# A helical minibinder against a phage MazG-like protein

The target was a MazG-like nucleotide pyrophosphohydrolase from Caudoviricetes, the tailed phages, and the sequence used may represent one domain of it. The site was a helical surface presenting a run of nonpolar side chains bordered by histidines and other polar groups. All structures and binding outcomes described here came from computation, and none was measured.

Target sequence: MSVFTDVQKFHDAAEVERPSGPVVHPIPYGVSAHQAKMVAIHLELAATSAFHASKSSPDSVALRRIRLMVEELHETIDAMIKGDLPKIADGLADCGVVNAGTADEYGIDLDAVHALVQDANMAKANPETGKFDKDPAGKIIKPEGWTAPDAAIAELVGVAA

Starting binder, 84 residues: MEDEEEKLLAKLVAEQLEEAIEAAPKLVPEDPDESEIESTEEYMEKAIRTAKKFIELNPGNSDEVRELLKQAEEALKEFREKYN

Structure prediction before any mutation:
Amino acid sequence: MSVFTDVQKFHDAAEVERPSGPVVHPIPYGVSAHQAKMVAIHLELAATSAFHASKSSPDSVALRRIRLMVEELHETIDAMIKGDLPKIADGLADCGVVNAGTADEYGIDLDAVHALVQDANMAKANPETGKFDKDPAGKIIKPEGWTAPDAAIAELVGVAA
Amino acid sequence: MEDEEEKLLAKLVAEQLEEAIEAAPKLVPEDPDESEIESTEEYMEKAIRTAKKFIELNPGNSDEVRELLKQAEEALKEFREKYN
Repeated sequence: MSVFTDVQKFHDAAEVERPSGPVVHPIPYGVSAHQAKMVAIHLELAATSAFHASKSSPDSVALRRIRLMVEELHETIDAMIKGDLPKIADGLADCGVVNAGTADEYGIDLDAVHALVQDANMAKANPETGKFDKDPAGKIIKPEGWTAPDAAIAELVGVAA
Repeated sequence: MEDEEEKLLAKLVAEQLEEAIEAAPKLVPEDPDESEIESTEEYMEKAIRTAKKFIELNPGNSDEVRELLKQAEEALKEFREKYN
């Protein structure tokens, strides 16, 4: 079972429609091409700052991981703004690789943490329908007795240290 | 208003250009590491590239960025001449 297929199960329970195949979203995302490009500039500034900080402290694993995460996010979002579907797909995969690499260098068993998050998310589903119940604003309603995964995650990563 | 957002972003771009301009004189004057030279040059290049994108998107709110861009381009030229 992969993170991606688990997210698909979550989206099915949330009744989120998915396209039948890959789609390129228009640029802009229906609101403002200018605002989308301004967001991209903010991310580029952050990526450049992370690059500088990491190179100024080359022994810092944390700064290198921050740099890699910000750089890949910027590249992926830039591809989304430009509507470059192959680069969007590549960027999404690379974000996953960089995210897992960060977990590995932090000693975090990401698969185990993901399982806790997924279990908590799917526990919100109505057992009779298999779907999430929603309030009038469209927000998922947490059933009585539902617990966030925070304590289980804290135990997992604190014990592993 | 978008004008206020553009002015705020202009300040951030200007600040990064100022930091990039100052990166060259902060290197050890006599014998910096090749890695330090390369990363400093790349930092200056990145800041300049961002400023050019900002100016293109925000021509009406870019006077300070335009001035600092000229200074950053001169600083990069001098940096390259010094560390050829």

The starting binder met the target with two of its three helices. On helix 1, E5 and E6 hydrogen-bonded to target Q35 and H34, L9 lay against target M38, I41 and H42, and V13 and Q16 met target L45. On helix 2, S39, E42, Y43 and K46 covered the target's T48, F51, H52 and K55, while T50 and K53 engaged target E44, and L57 rested on target K37 and I41.

Each mutant was built on the best design so far, called the template, and compared with it. Substitutions always refer to the binder.

## Helix 1 and the binder's outer surface

E2I, at the start of helix 1, was predicted to boost binding. The glutamate had only grazed target H34 and Q35, and the isoleucine made similarly light contact while also reaching target V31. Binder L57 additionally settled against target H34 and M38. A nonpolar side chain probably suited the neighbourhood of V31 better than a carboxylate, and the mutant became the template.

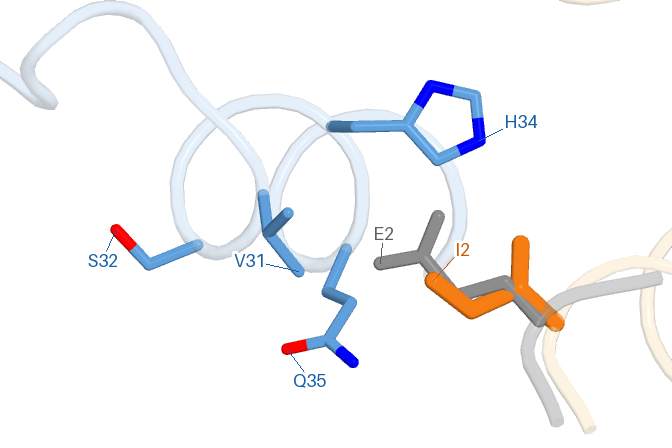
E2I beside target V31, S32, H34 and Q35, with the old side chain in gray, the new one in orange and target residues in blue. These views use one predicted model apiece and draw its polar contacts as dashes; the description keeps to bonds found in a majority of the models.

Q16W was predicted to weaken binding severely. The glutamine had lain across target L45 and T48, hydrogen-bonding to the L45 backbone and to target S49. With tryptophan, the binder could not be placed reliably. A rigid indole seemed a poor substitute for a slender amide fitted to those polar partners, and Q16 stayed.

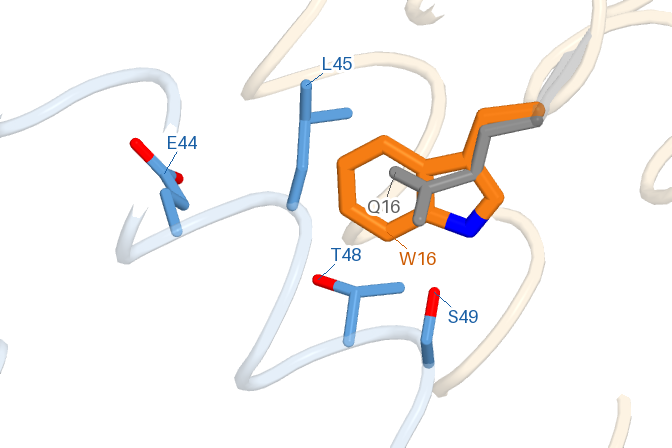
Q16W, laid onto the earlier design's pose, with target E44, L45, T48 and S49.

D31N/E36Q/N84S was predicted to be helpful, and all three substitutions were carried forward. Positions 31 and 84 lay in loop regions and position 36 on helix 2, and none touched the target consistently before or after. Two negative charges were removed, but the contacts did not explain the gain.

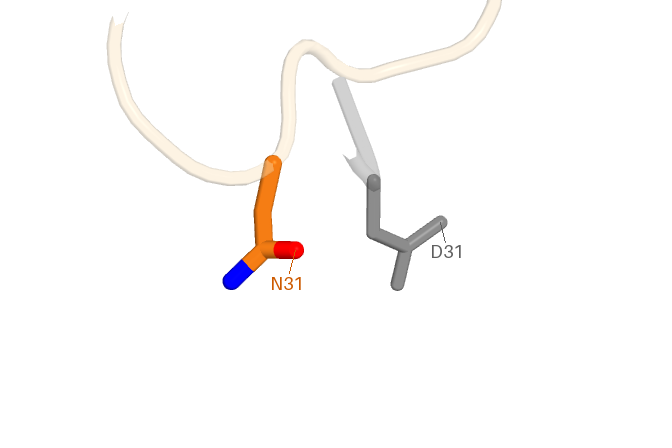
D31N, with no target residue near enough to be drawn.

V13F was predicted to diminish binding sharply. The valine on helix 1 had rested on target L45, whereas the mutant gave no dependable binding arrangement. Phenylalanine preserved the nonpolar character, so the likely difficulty was fitting a ring into space suited to valine. The template was unchanged.

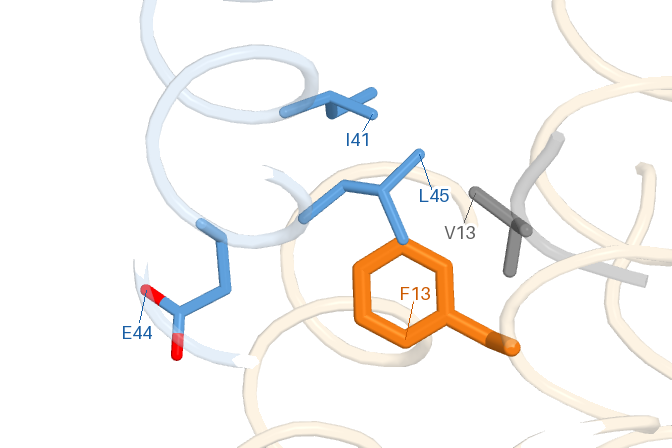
V13F alongside target I41, E44 and L45.

E6M/L9F/Q16G was predicted to be very harmful and was discarded. It removed the hydrogen bond from E6 to target H34, enlarged the leucine nestled among target M38, I41 and H42, and deleted the side chain of Q16. No credible complex emerged, and any of these helix 1 changes could have been responsible.

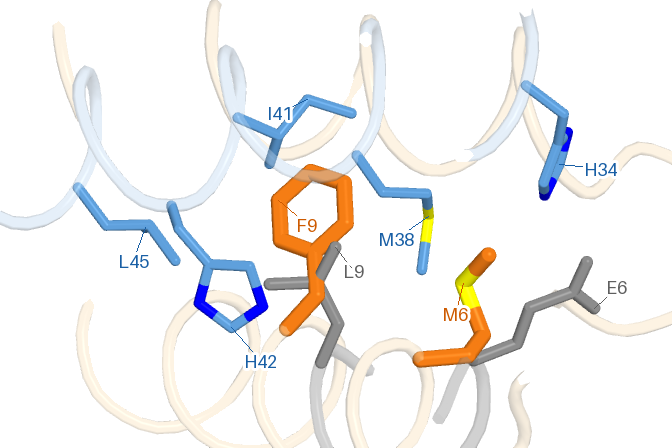
L9F and E6M, laid onto the earlier design's pose, with target H34, M38, I41, H42 and L45.

## Contacts around target H34, L45 and H52

L8A/Y43F/K70A was predicted to strengthen binding and became the new template. On helix 2, F43 leaned on target T48 and H52 just as the tyrosine had, suggesting that the hydroxyl was dispensable. Position 8 on helix 1 and position 70 on helix 3 stayed clear of the target. Alanine favors helices, which may have helped, but no single substitution could be credited.

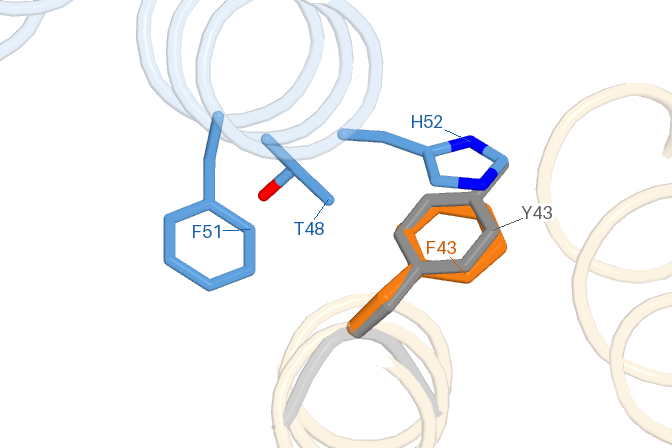
Y43F against target T48, F51 and H52.

E6D/Q16R was predicted to weaken binding greatly and was set aside. Aspartate kept the hydrogen bond to target H34 but, being shorter, no longer reached target M38. Arginine reproduced the glutamine's contacts with target L45, T48 and S49. Elsewhere, binder V13 lost target L45 and binder S39 lost target F51. The longer arginine may have held its partners at the expense of the neighbouring fit.

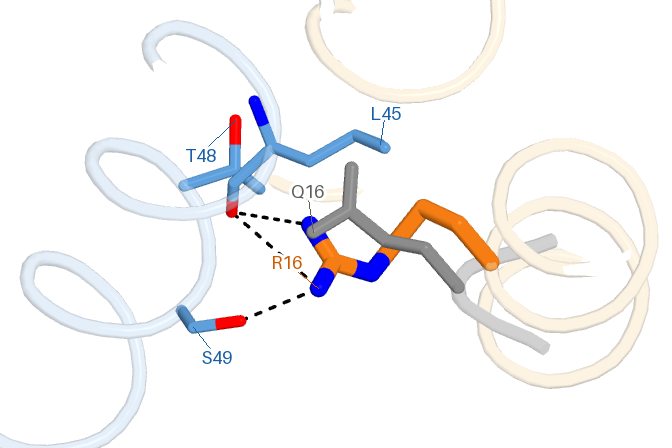
Q16R with target L45, T48 and S49.

For I2L/E6D/K53Q, the prediction was again for greatly diminished binding. Leucine left target V31 and only brushed target Q35. D6 still hydrogen-bonded to target H34 but lost the glutamate's packing on H34 and M38. On helix 2, neutral Q53 gave up the lysine's salt bridge to target E44, and binder N58 also lost its hydrogen bond to target H34. A new contact between binder F54 and target I41 evidently did not compensate, and the template stood.

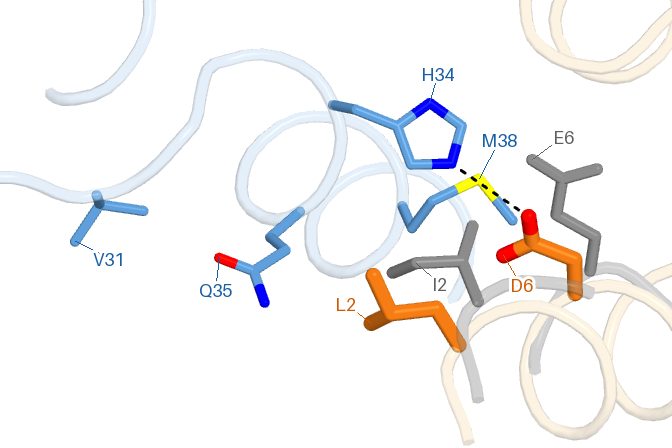
E6D and I2L near target V31, H34, Q35 and M38.

V13I/E42Q was predicted to be harmful, though less so than the preceding mutant, and was not kept. Despite its extra carbon, I13 only skimmed target I41 and L45, where valine had sat firmly on L45. Q42 on helix 2 retained the glutamate's contact with target F51, although binder S39 lost that ring. Together with V13F, this hinted that position 13 had little spare room, but E42Q may have contributed.

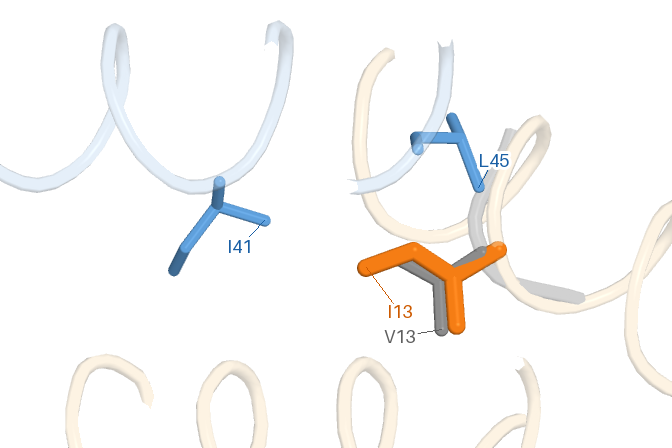
V13I next to target I41 and L45.

## Helix 2 and its neighbours on helix 1

T50H/L57S was predicted to diminish binding drastically. T50 had hydrogen-bonded to target E44 and touched target L45, while L57 had spread over target H34, K37, M38 and I41. The mutant had no trustworthy docked structure and was dropped. Histidine may have crowded the first spot, and a small polar serine could hardly replace the leucine's broad nonpolar surface, but the two effects were not separated.

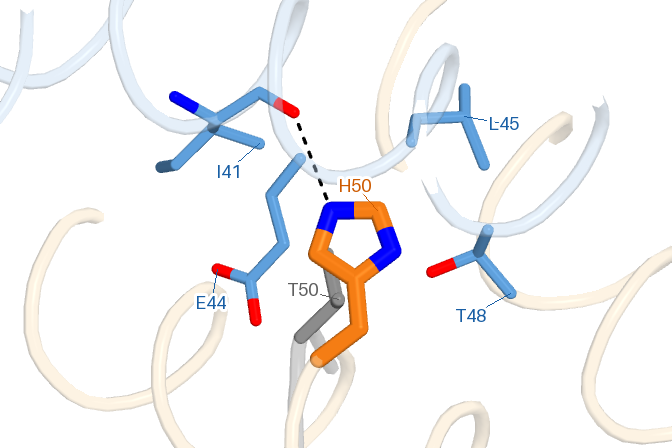
T50H among target I41, E44, L45 and T48.

I2V/Q16R/E19Q, all on helix 1, was predicted to be strongly harmful and was rejected. The smaller valine lost target V31 and only glanced off target H34, while position 19 remained out of contact. R16 again kept the glutamine's partners, and again binder V13 came away from target L45, this time with binder L57 leaving target I41. The recurrence suggested that arginine disturbed nearby packing, although it was never tested alone.

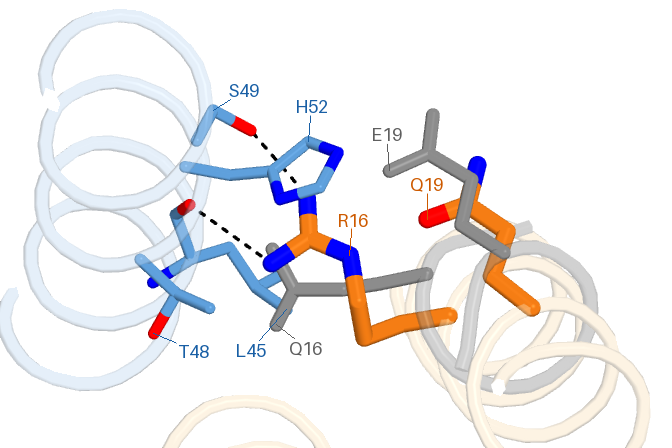
Q16R and E19Q with target L45, T48, S49 and H52.

Q16Y/E42V/F43Q was predicted to weaken binding markedly. It put a bulky ring in place of the amide that bonded to target L45 and S49, shortened the side chain lying on target F51, and removed the aromatic group facing target T48 and H52. The model settled on no convincing complex, so the damage could not be apportioned, and the template was retained.

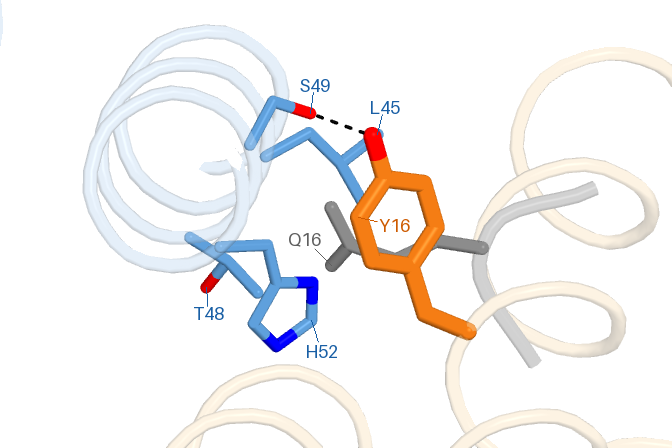
Q16Y facing target L45, T48, S49 and H52.

F43G was predicted to be highly harmful on its own. Phenylalanine had covered target T48 and H52, and without it the binder's placement became uncertain. Glycine both removes that surface and tends to loosen a helix, so either effect could have mattered. The ring shared by tyrosine and phenylalanine appeared valuable here, and F43 stayed.

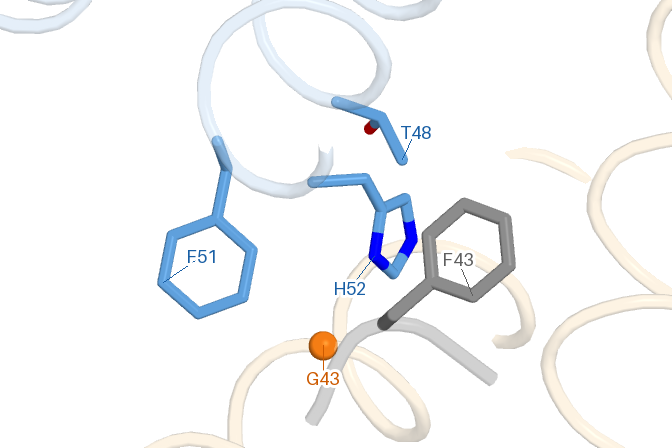
F43G opposite target T48, F51 and H52.

L12Y/Q16E/K46Y was predicted to diminish binding steeply and was abandoned. L12 on helix 1 had been in marginal contact with target H42 and L45, and K46 on helix 2 had lain along target T48 and F51. No reliable pose was found for the mutant. The tyrosines may have been too bulky, and glutamate, though shaped like glutamine, lacks the amide NH₂ needed to donate a hydrogen bond to a backbone carbonyl.

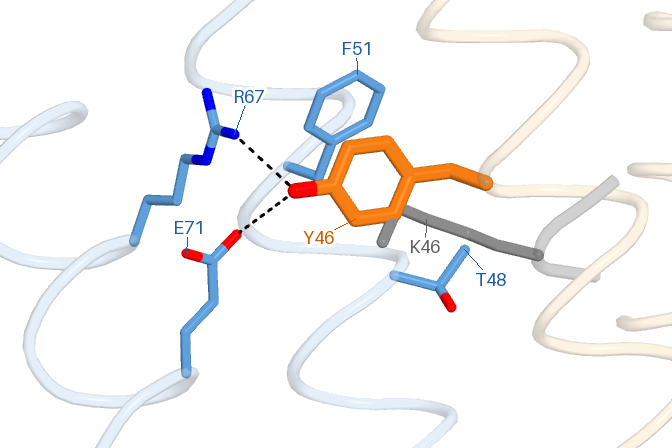
K46Y with target T48, F51, R67 and E71.

## The rim of the interface and beyond

N58A/E73Q was predicted to boost binding, and both substitutions entered the template. N58, in the loop after helix 2, had hydrogen-bonded to target H34, whereas alanine made no lasting contact. Position 73 on helix 3 remained away from the target. Binder F54 came to rest on target I41, so nonpolar packing may have outweighed an exposed hydrogen bond, although that contact had also appeared in the much poorer I2L/E6D/K53Q.

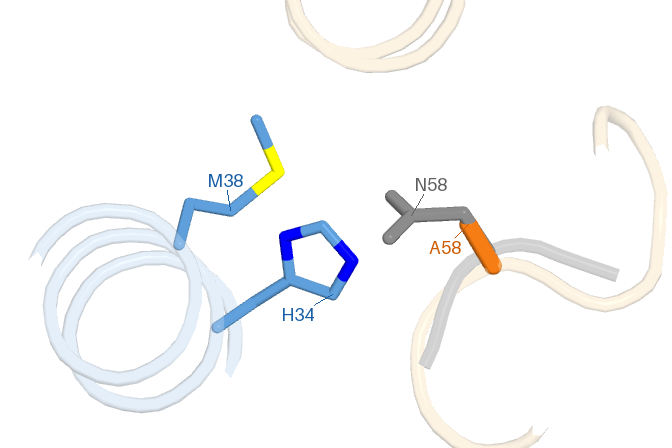
N58A near target H34 and M38.

I21K/K82H was predicted to strengthen binding and was adopted. Neither position 21 on helix 1 nor position 82 on helix 3 engaged the target steadily, before or after. The one change at the interface was that binder E6 stopped packing against target M38, so the contacts offered no explanation for the improvement.

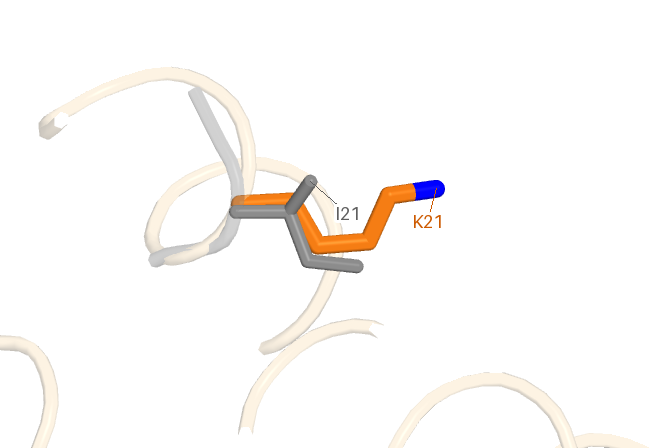
I21K, which had no target residue close enough to draw.

E30M/R49K/R80K was predicted to be harmless, leaving binding about the same. On helix 2, K49 kept the arginine's positive charge and its faint contact with target E44. Positions 30 and 80, on helices 1 and 3, had no regular target partner in either form. With no clear gain, the template was kept.

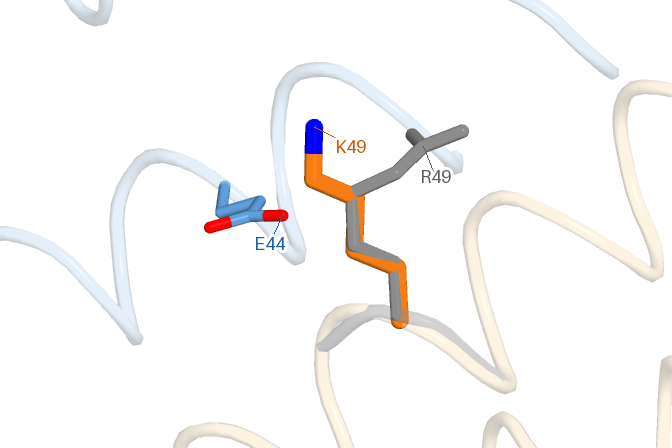
R49K beside target E44.

E5Q/S39V was predicted to leave binding essentially unchanged and was not carried forward. Q5 lay on target M38 as the glutamate had in the template, and V39 met target F51 and K55 as the serine had. Binder I2 gained contact with target Q35, while binder F43 lost target F51. Both substituted positions seemed to tolerate modest changes in chemistry.

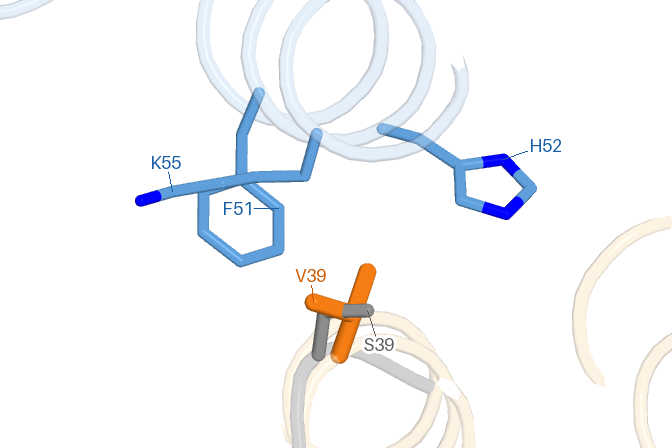
S39V with target F51, H52 and K55.

## The complete interface

The best design overall was the template that emerged from I21K/K82H. It carried E2I/L8A/I21K/D31N/E36Q/Y43F/N58A/K70A/E73Q/K82H/N84S, had a confidently modelled interface, and was predicted to bind far better than the starting binder.

Final binder: MIDEEEKALAKLVAEQLEEAKEAAPKLVPENPDESQIESTEEFMEKAIRTAKKFIELAPGNSDEVRELLAQAQEALKEFREHYS

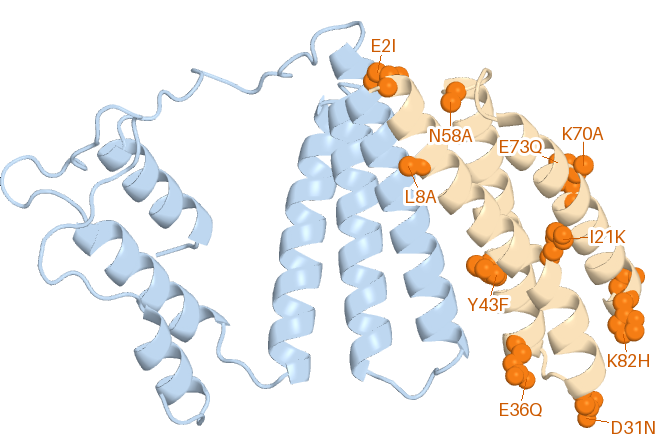
The whole final complex, with the target in pale blue, the binder in pale orange and side chains differing from the start as orange spheres.

The predictions favored closely fitted nonpolar side chains along the target's V31, M38, I41 and L45. The binder supplied isoleucine at 2, leucine at 9, a compact valine at 13, phenylalanine at 54 and leucine at 57. Toward target T48, F51 and H52, they favored an aromatic ring at binder position 43, which needed no hydroxyl, flanked by the long side chains of E42 and K46.

The favored polar contacts were binder Q16 to the target's L45 backbone and S49, binder E6 to target H34, and binder T50 and K53 to target E44. Every mutant that altered these was predicted to bind much more weakly, although only Q16 was changed alone. Binder positions 5 and 39 appeared more permissive, and the hydrogen bond from N58 was expendable.

The predictions argued most directly against large rings at binder positions 13 and 16 and glycine at 43. Evidence from combined substitutions also discouraged arginine at 16, shortening E6, neutralizing K53 and making position 57 small and polar. Overall, they favored preserving the central contacts and varying the rim and outer surface, where most of the retained substitutions lay.